Substitutions in a nanobody against a putative cupredoxin-like protein

The target is a putative cupredoxin-like copper-binding protein from Allobranchiibius, possibly a single domain of it: MTFTPGTYTFDVKNGGSATHALKIVGPGVDKSTSDIAAGKSATLTVTLKAGTYDVNCPVANHKMLGMDVKIKVA

The starting nanobody, numbered sequentially along its chain, is: EVQLVESGGGLVQPGGSLRLSCTTSTSIFSSYDFGWYRQAPGKQRELVASIFSPTLTSYADSMKGRFTISRDNARNTVFLEMNNLTTEDTAVYYCNAEIRRSADTSDDYWGQGTQVTVSS

Predicted complex (target, then binder):
């Protein structure tokens, strides 16, 4: 997914049975939510600049939630 | 080839609400990431909202709390619910779909857009 530079709020819902979190890493950003219990949600607000960002769960099993995404910002 | 058809635009008064729809022709709808973009006259196209999965969405901070992106896999449809609309939301809204083909390549597709006009 290609984003434009700017400030974005990511909204993550833990619909699984295990604890998860969301982490975003890239130019000028290294942020993570707290642990998100099963059935709960969290948000993460970041300012993105040109480059590539990784968005994933730092806890195991993140692929079950679709949380393994690369973002290109142009 | 994936075709995207936007609908649900129209004329609405300030403070009003609209729900935009983006219906796709693909049988692998659940494999795509979707985004809503908009372009107002004389402005650059900007990303409004993205949905990577039922559990992961993003919003431009200026739309926070007013717009909601969602998807219905059974109907091959992505929605953008827009609430508390103002004249600043007047634009053509575009649906975009992207699918990863390999580690380094992806395809993306655009609809023709639907006009949203907020005017008293």
């Amino acid at each position: 997914m290609t984003f434009t530079p700017g400030t974005y709020t990511f909204d993550v819902k833990n619909g699984g049975s295990a604890t998860h979190a969301l982490k975003i890493v890239g130019p000028g950003v290294d942020k993570s939510t707290s642990d998100i219990a099963a059935g709960k949600s969290a948000t993460l607000t970041v300012t993105l600049k040109a480059g590539t960002y990784d968005v994933n769960c730092p806890v195991a099993n993140h692929k079950m939630l679709g949380m393994d995404v690369k973002i290109k910002v142009a | 080839e994936v075709q995207l058809v936007e609908s649900g635009g129209g004329l609405v008064q300030p403070g009003g609400s609209l729900r935009l729809s983006c219906t796709t022709s693909t049988s692998i709808f659940s494999s795509y990431d979707f985004g809503w973009y908009r372009q107002a006259p004389g402005k650059q196209r900007e990303l409004v909202a993205s949905i990577f999965s039922p559990t992961l969405t993003s919003y431009a901070d200026s739309m926070k709390g007013r717009f909601t992106i969602s998807r219905d896999n059974a109907r091959n449809t992505v929605f953008l619910e827009m609430n508390n609309l103002t004249t600043e939301d007047t634009a053509v809204y575009y649906c975009n779909a992207e699918i990863r083909r390999s580690a380094d390549t992806s395809d993306d597709y655009w609809g023709q857009g639907t006009q949203v006009t907020v005017s008293s």

All structures and outcomes here are computed, not measured, and each change in binding is a model's prediction for the interface.

Binder S53, in CDR2, only grazes target L65 and G66. What does S53G do to the starting design?

Result: The calculation favors it, and it becomes the template. G53 makes no lasting contact, while binder L56 gains target F10 and some contacts elsewhere disappear. Glycine may let the loop settle more comfortably.

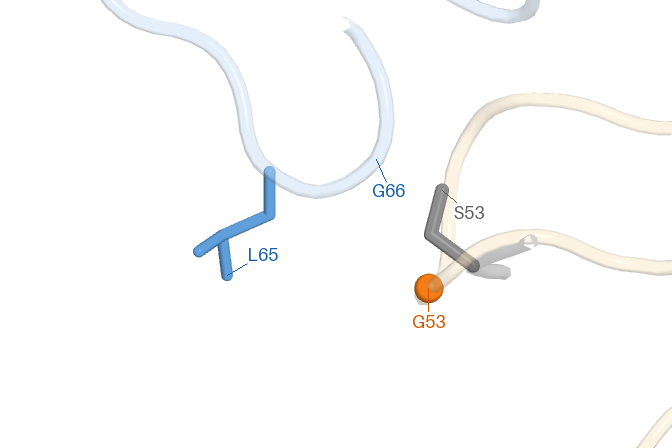
S53G near target L65 and G66, with the old side chain gray, the new one orange and target residues blue. Only one of the repeated predictions is pictured each time, with dashes for its possible hydrogen bonds; the text counts only contacts that most of the models share.

In CDR2, F52 touches target M1, F3 and V69, and T55 forms a backbone hydrogen bond with target K13. How does F52Y+T55W fare?

Result: The pair is favored and carried forward. Y52 keeps M1 and V69, while W55 retains the backbone bond and adds target M67 and V69. Burying the indole against these nonpolar residues could explain the gain, though neither substitution is tested alone.

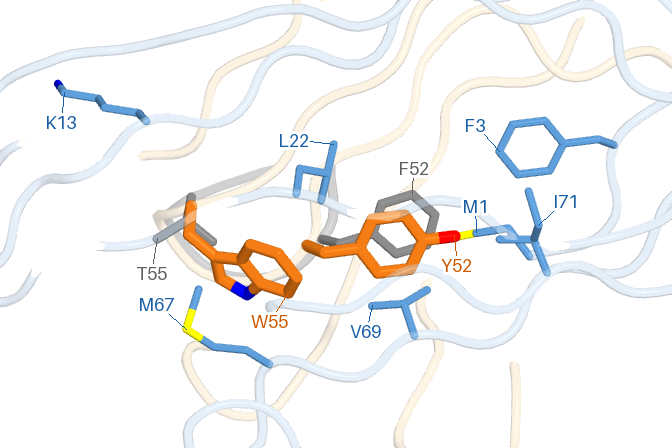
F52Y+T55W with target M1, F3, K13, M67 and V69.

Binder Y52 and W55 now both rest on target V69, also touching M1 and M67 respectively. What follows from Y52L+W55H?

Result: This variant is disfavored, so the template stays. L52 touches target M1 and F3, and H55 adds a hydrogen bond to the K13 backbone. Both leave V69, and the lost nonpolar cover probably outweighs the new bond.

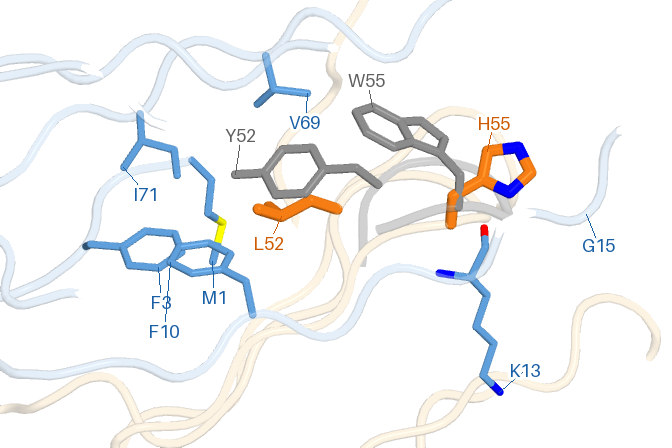
Y52L+W55H with target M1, F3, K13 and V69.

G35 in CDR1 lies at the edge of target M1, and S58 in CDR2 meets target F3 and F10. How does G35Y+S58N compare?

Result: The calculation strongly disfavors it. Y35 reaches M1 and F3, N58 trades F3 for target Y8, and binder Y52 loses M1. Either crowding by the tyrosine or a polar amide among aromatic rings could be responsible.

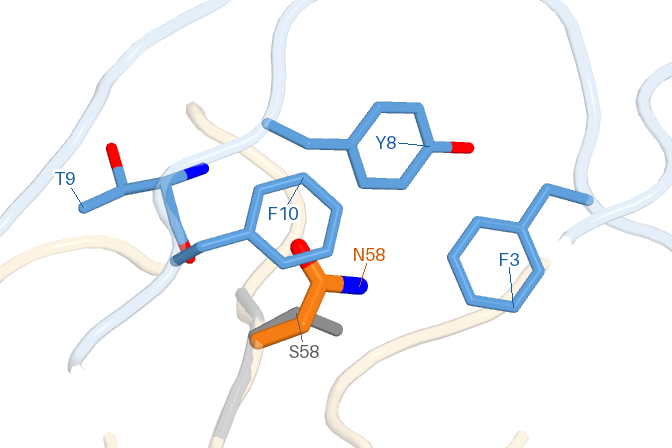
S58N with target F3, Y8, T9 and F10.

E98 in CDR3 lies against target M1 and hydrogen-bonds to its backbone. What is the effect of E98W?

Result: It is disfavored. W98 still touches M1 but loses the hydrogen bond, which suggests that the target's N-terminus prefers a polar partner here.

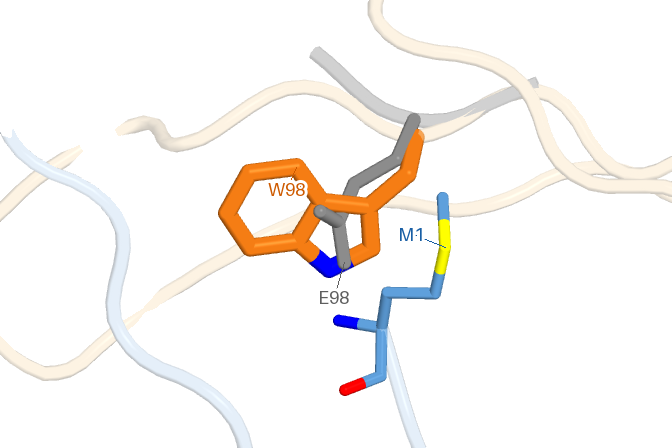
E98W beside target M1.

L56 in CDR2 nestles among target F10, V12 and L22. What happens with L56F?

Result: The prediction is essentially unchanged, and leucine stays. F56 keeps those partners and adds target V55 and V69, but binder W55 loses V69. The site seems to accept either large hydrophobic side chain.

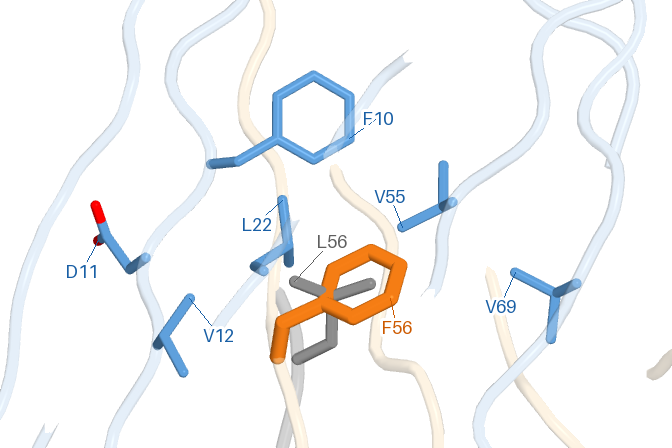
L56F among target F10, V12, L22, V55 and V69.

Binder Y52 spans target M1 and V69. How does Y52M fare?

Result: The calculation disfavors methionine. Like leucine before it, M52 touches M1 and F3 but misses V69. A rigid aromatic ring may span this surface better than a flexible chain.

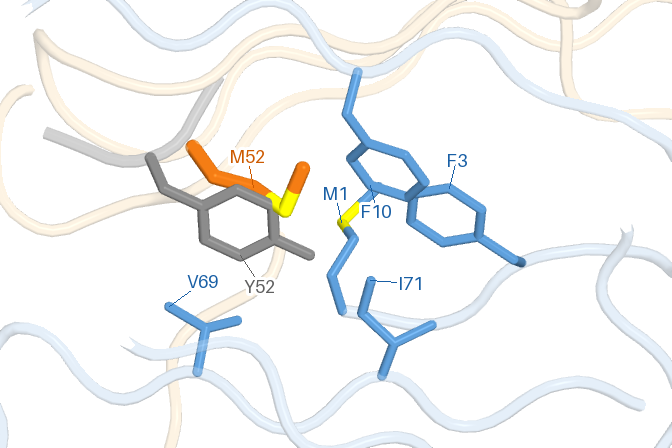
Y52M with target M1, F3 and V69.

Binder L56 contacts the nonpolar cluster of target F10, V12 and L22. What does L56T do?

Result: Threonine is disfavored. It only skims target D11, V12, L65 and M67, and binder W55 loses M67 and V69. A shorter, more polar side chain probably underfills the site and unsettles its neighbor.

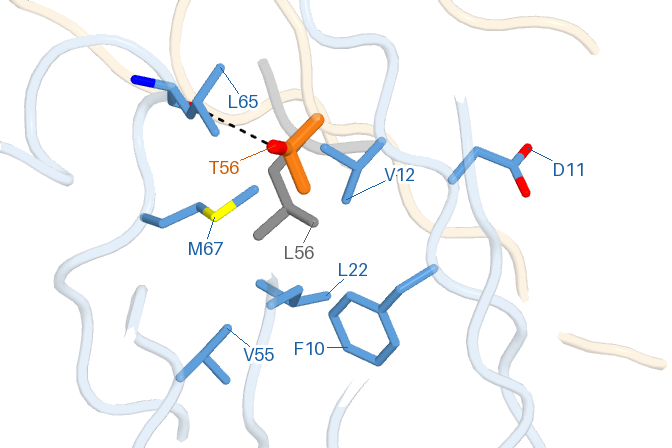
L56T with target F10, D11, V12, L22, L65 and M67.

D33 in CDR1 brushes target M1, while binder Y52 lies on M1 and V69. What comes of D33N+Y52R?

Result: The pair is disfavored. N33 remains marginal, R52 keeps only V69, and binder L56 loses target V12. Arginine may suit this nonpolar surface poorly, but removing the charge at 33 could also matter.

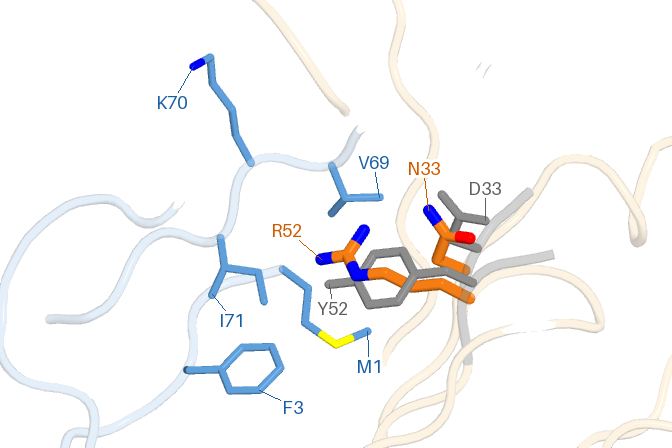
D33N+Y52R near target M1, F3 and V69.

R100 in CDR3 makes glancing contact with target D68 and K70. How does R100K compare?

Result: The calculation has no real preference, so arginine stays. K100 finds no consistent partner, as might be expected of a peripheral position whose charge is preserved.

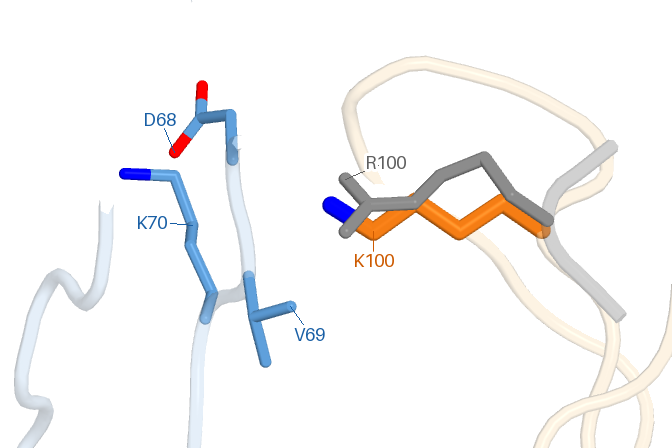
R100K near target D68, V69 and K70.

Binder S58 meets target F3 and F10, and N96 in CDR3 just reaches target M1. What is the effect of S58Y+N96I?

Result: This variant is disfavored. Y58 adds target Y8 and I96 settles against M1, but binder Y59 loses its backbone hydrogen bond to target T9. The bulky ring may push the paired strands apart, although N96I could share the cost.

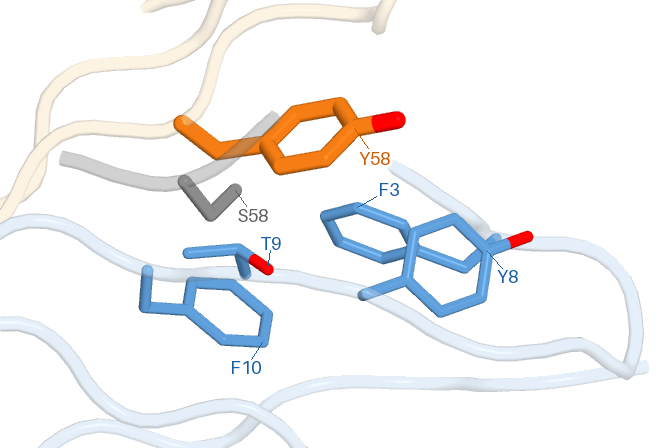
S58Y with target F3, Y8, T9 and F10.

The ring of binder Y52 touches target M1 and V69. What happens with Y52V?

Result: Valine is disfavored. It loses M1 and scarcely reaches V69, so it is probably too short for this position.

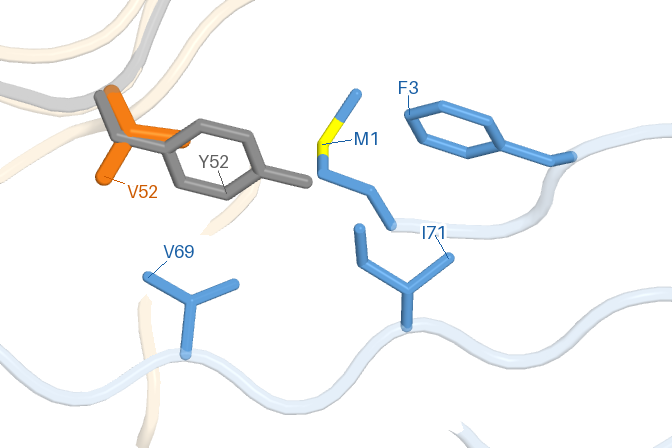
Y52V with target M1, F3, V69 and I71.

Binder S58 faces the rings of target F3 and F10. How does S58R fare?

Result: It is heavily disfavored, and the model cannot place the nanobody reliably. There are no dependable contacts to read, but a long, charged side chain would be hard to bury here.

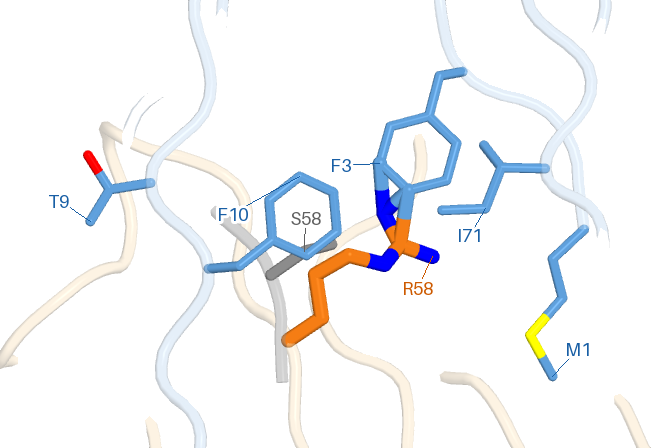
S58R with target M1, F3, T9, F10 and I71.

Binder D33 has only faint contact with target M1. What does D33I do?

Result: The calculation disfavors it by a wide margin. I33 and binder Y37 gain M1 while Y52 loses it, a rearrangement that hardly explains so large a drop. Aspartate may support the loop's shape or complement the positive N-terminus.

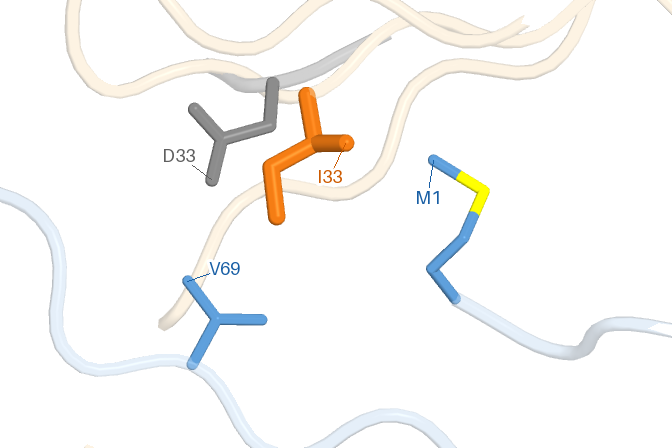
D33I near target M1 and V69.

Binder Y52 covers target M1 and V69, and L56 sits against target F10, V12 and L22. What follows from Y52R+L56K?

Result: The pair is strongly disfavored, with no trustworthy binding arrangement predicted. Placing positive charges at both of these hydrophobic sites is a likely cause, though their shares cannot be separated.

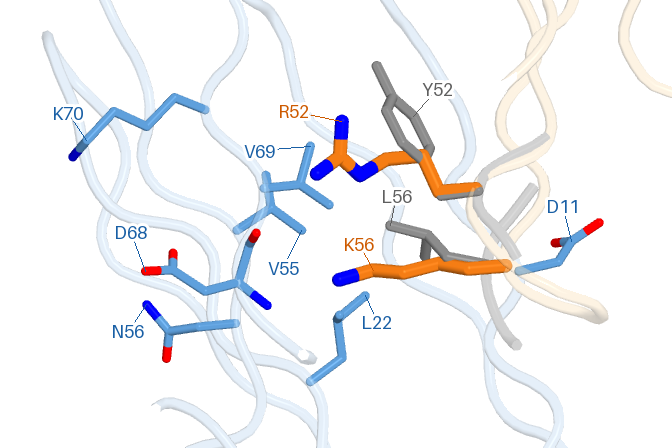
Y52R+L56K laid onto the template's pose, near target D11, L22, V55 and V69.

Y59 in CDR2 makes a backbone hydrogen bond with target T9. What is the effect of Y59P?

Result: Proline is sharply disfavored, and the modelled complex becomes uncertain. It lacks a backbone NH and fits poorly in a strand, so it probably disrupts pairing with the target.

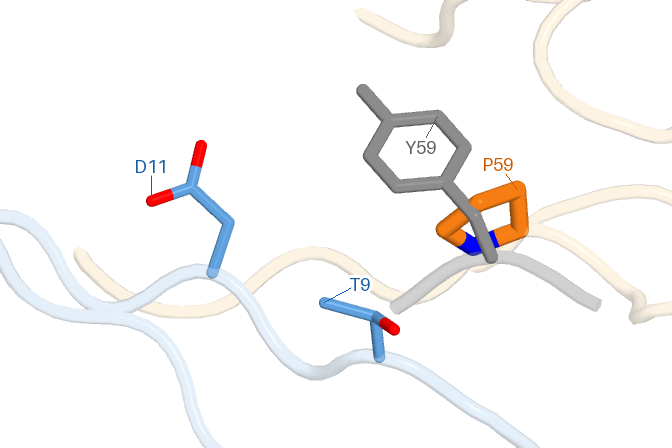
Y59P beside target T9 and D11.

The small polar side chain of binder S58 lies by target F3 and F10. How does S58V compare?

Result: The calculation favors valine, and this variant becomes the template. V58 keeps both partners and adds target Y8. Binder L47 also gains Y8 and D61 hydrogen-bonds to target T9, though L56 loses V12. Compact, nonpolar and suited to strands, valine seems to fill the space without disturbing the backbone.

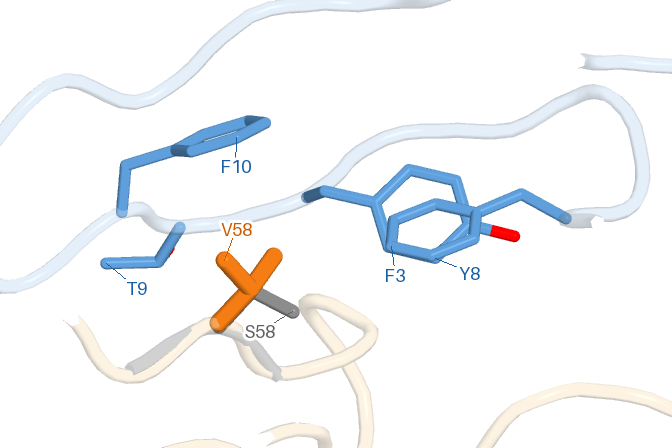
S58V with target F3, Y8, T9 and F10.

With V58 beside it, binder Y59 still bonds to the backbone of target T9. What does Y59P do in this template?

Result: It is again strongly disfavored. P59 loses the bond and only brushes target Y8, T9 and D11. Binder L47 and A60 lose Y8, and Y37 loses its bond to the target T2 backbone. Better side-chain packing apparently cannot make up for broken strand pairing.

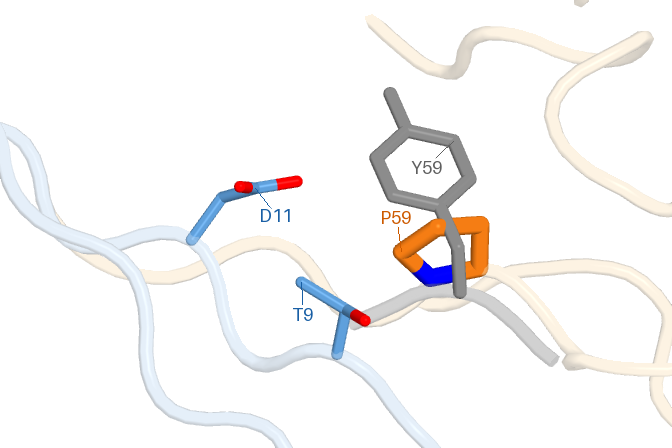
Y59P in the V58 template, beside target T9 and D11.

The best design overall is F52Y+S53G+T55W+S58V, which the calculation favors far above the start, with a confidently predicted interface: EVQLVESGGGLVQPGGSLRLSCTTSTSIFSSYDFGWYRQAPGKQRELVASIYGPWLTVYADSMKGRFTISRDNARNTVFLEMNNLTTEDTAVYYCNAEIRRSADTSDDYWGQGTQVTVSS

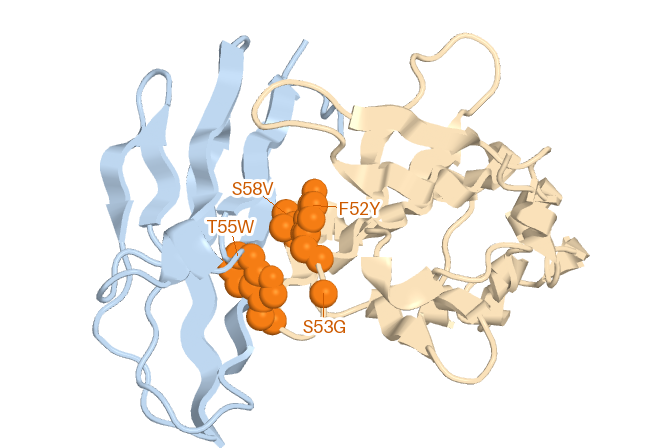
The final complex, with the target pale blue, the binder pale orange and side chains that differ from the start as orange spheres.

For this target, the predictions favor a binder that pairs with its strand from T7 to K13. Binder W55, T57, Y59 and D61 bond backbone to backbone with target K13, D11, T9 and T7 respectively, so proline should be avoided in this stretch, as position 59 shows.

Beside that pairing, the predictions favor nonpolar side chains sized to their sites. On the binder, that means tyrosine at 52 against target V69, tryptophan at 55 over L22, M67 and V69, leucine or phenylalanine at 56 against F10 and L22, and compact valine at 58 among F3, Y8 and F10. Glycine is preferred to serine at 53.

Near the target's N-terminus, the calculation favors keeping binder D33 and E98 over the hydrophobic replacements tried. Variants with positive charge at 52, 56 or 58, shorter side chains at 52 or 56, or tyrosine at 35 or 58 are all disfavored, though several of these changes appear only in pairs. Extra contacts alone do not ensure better predicted binding.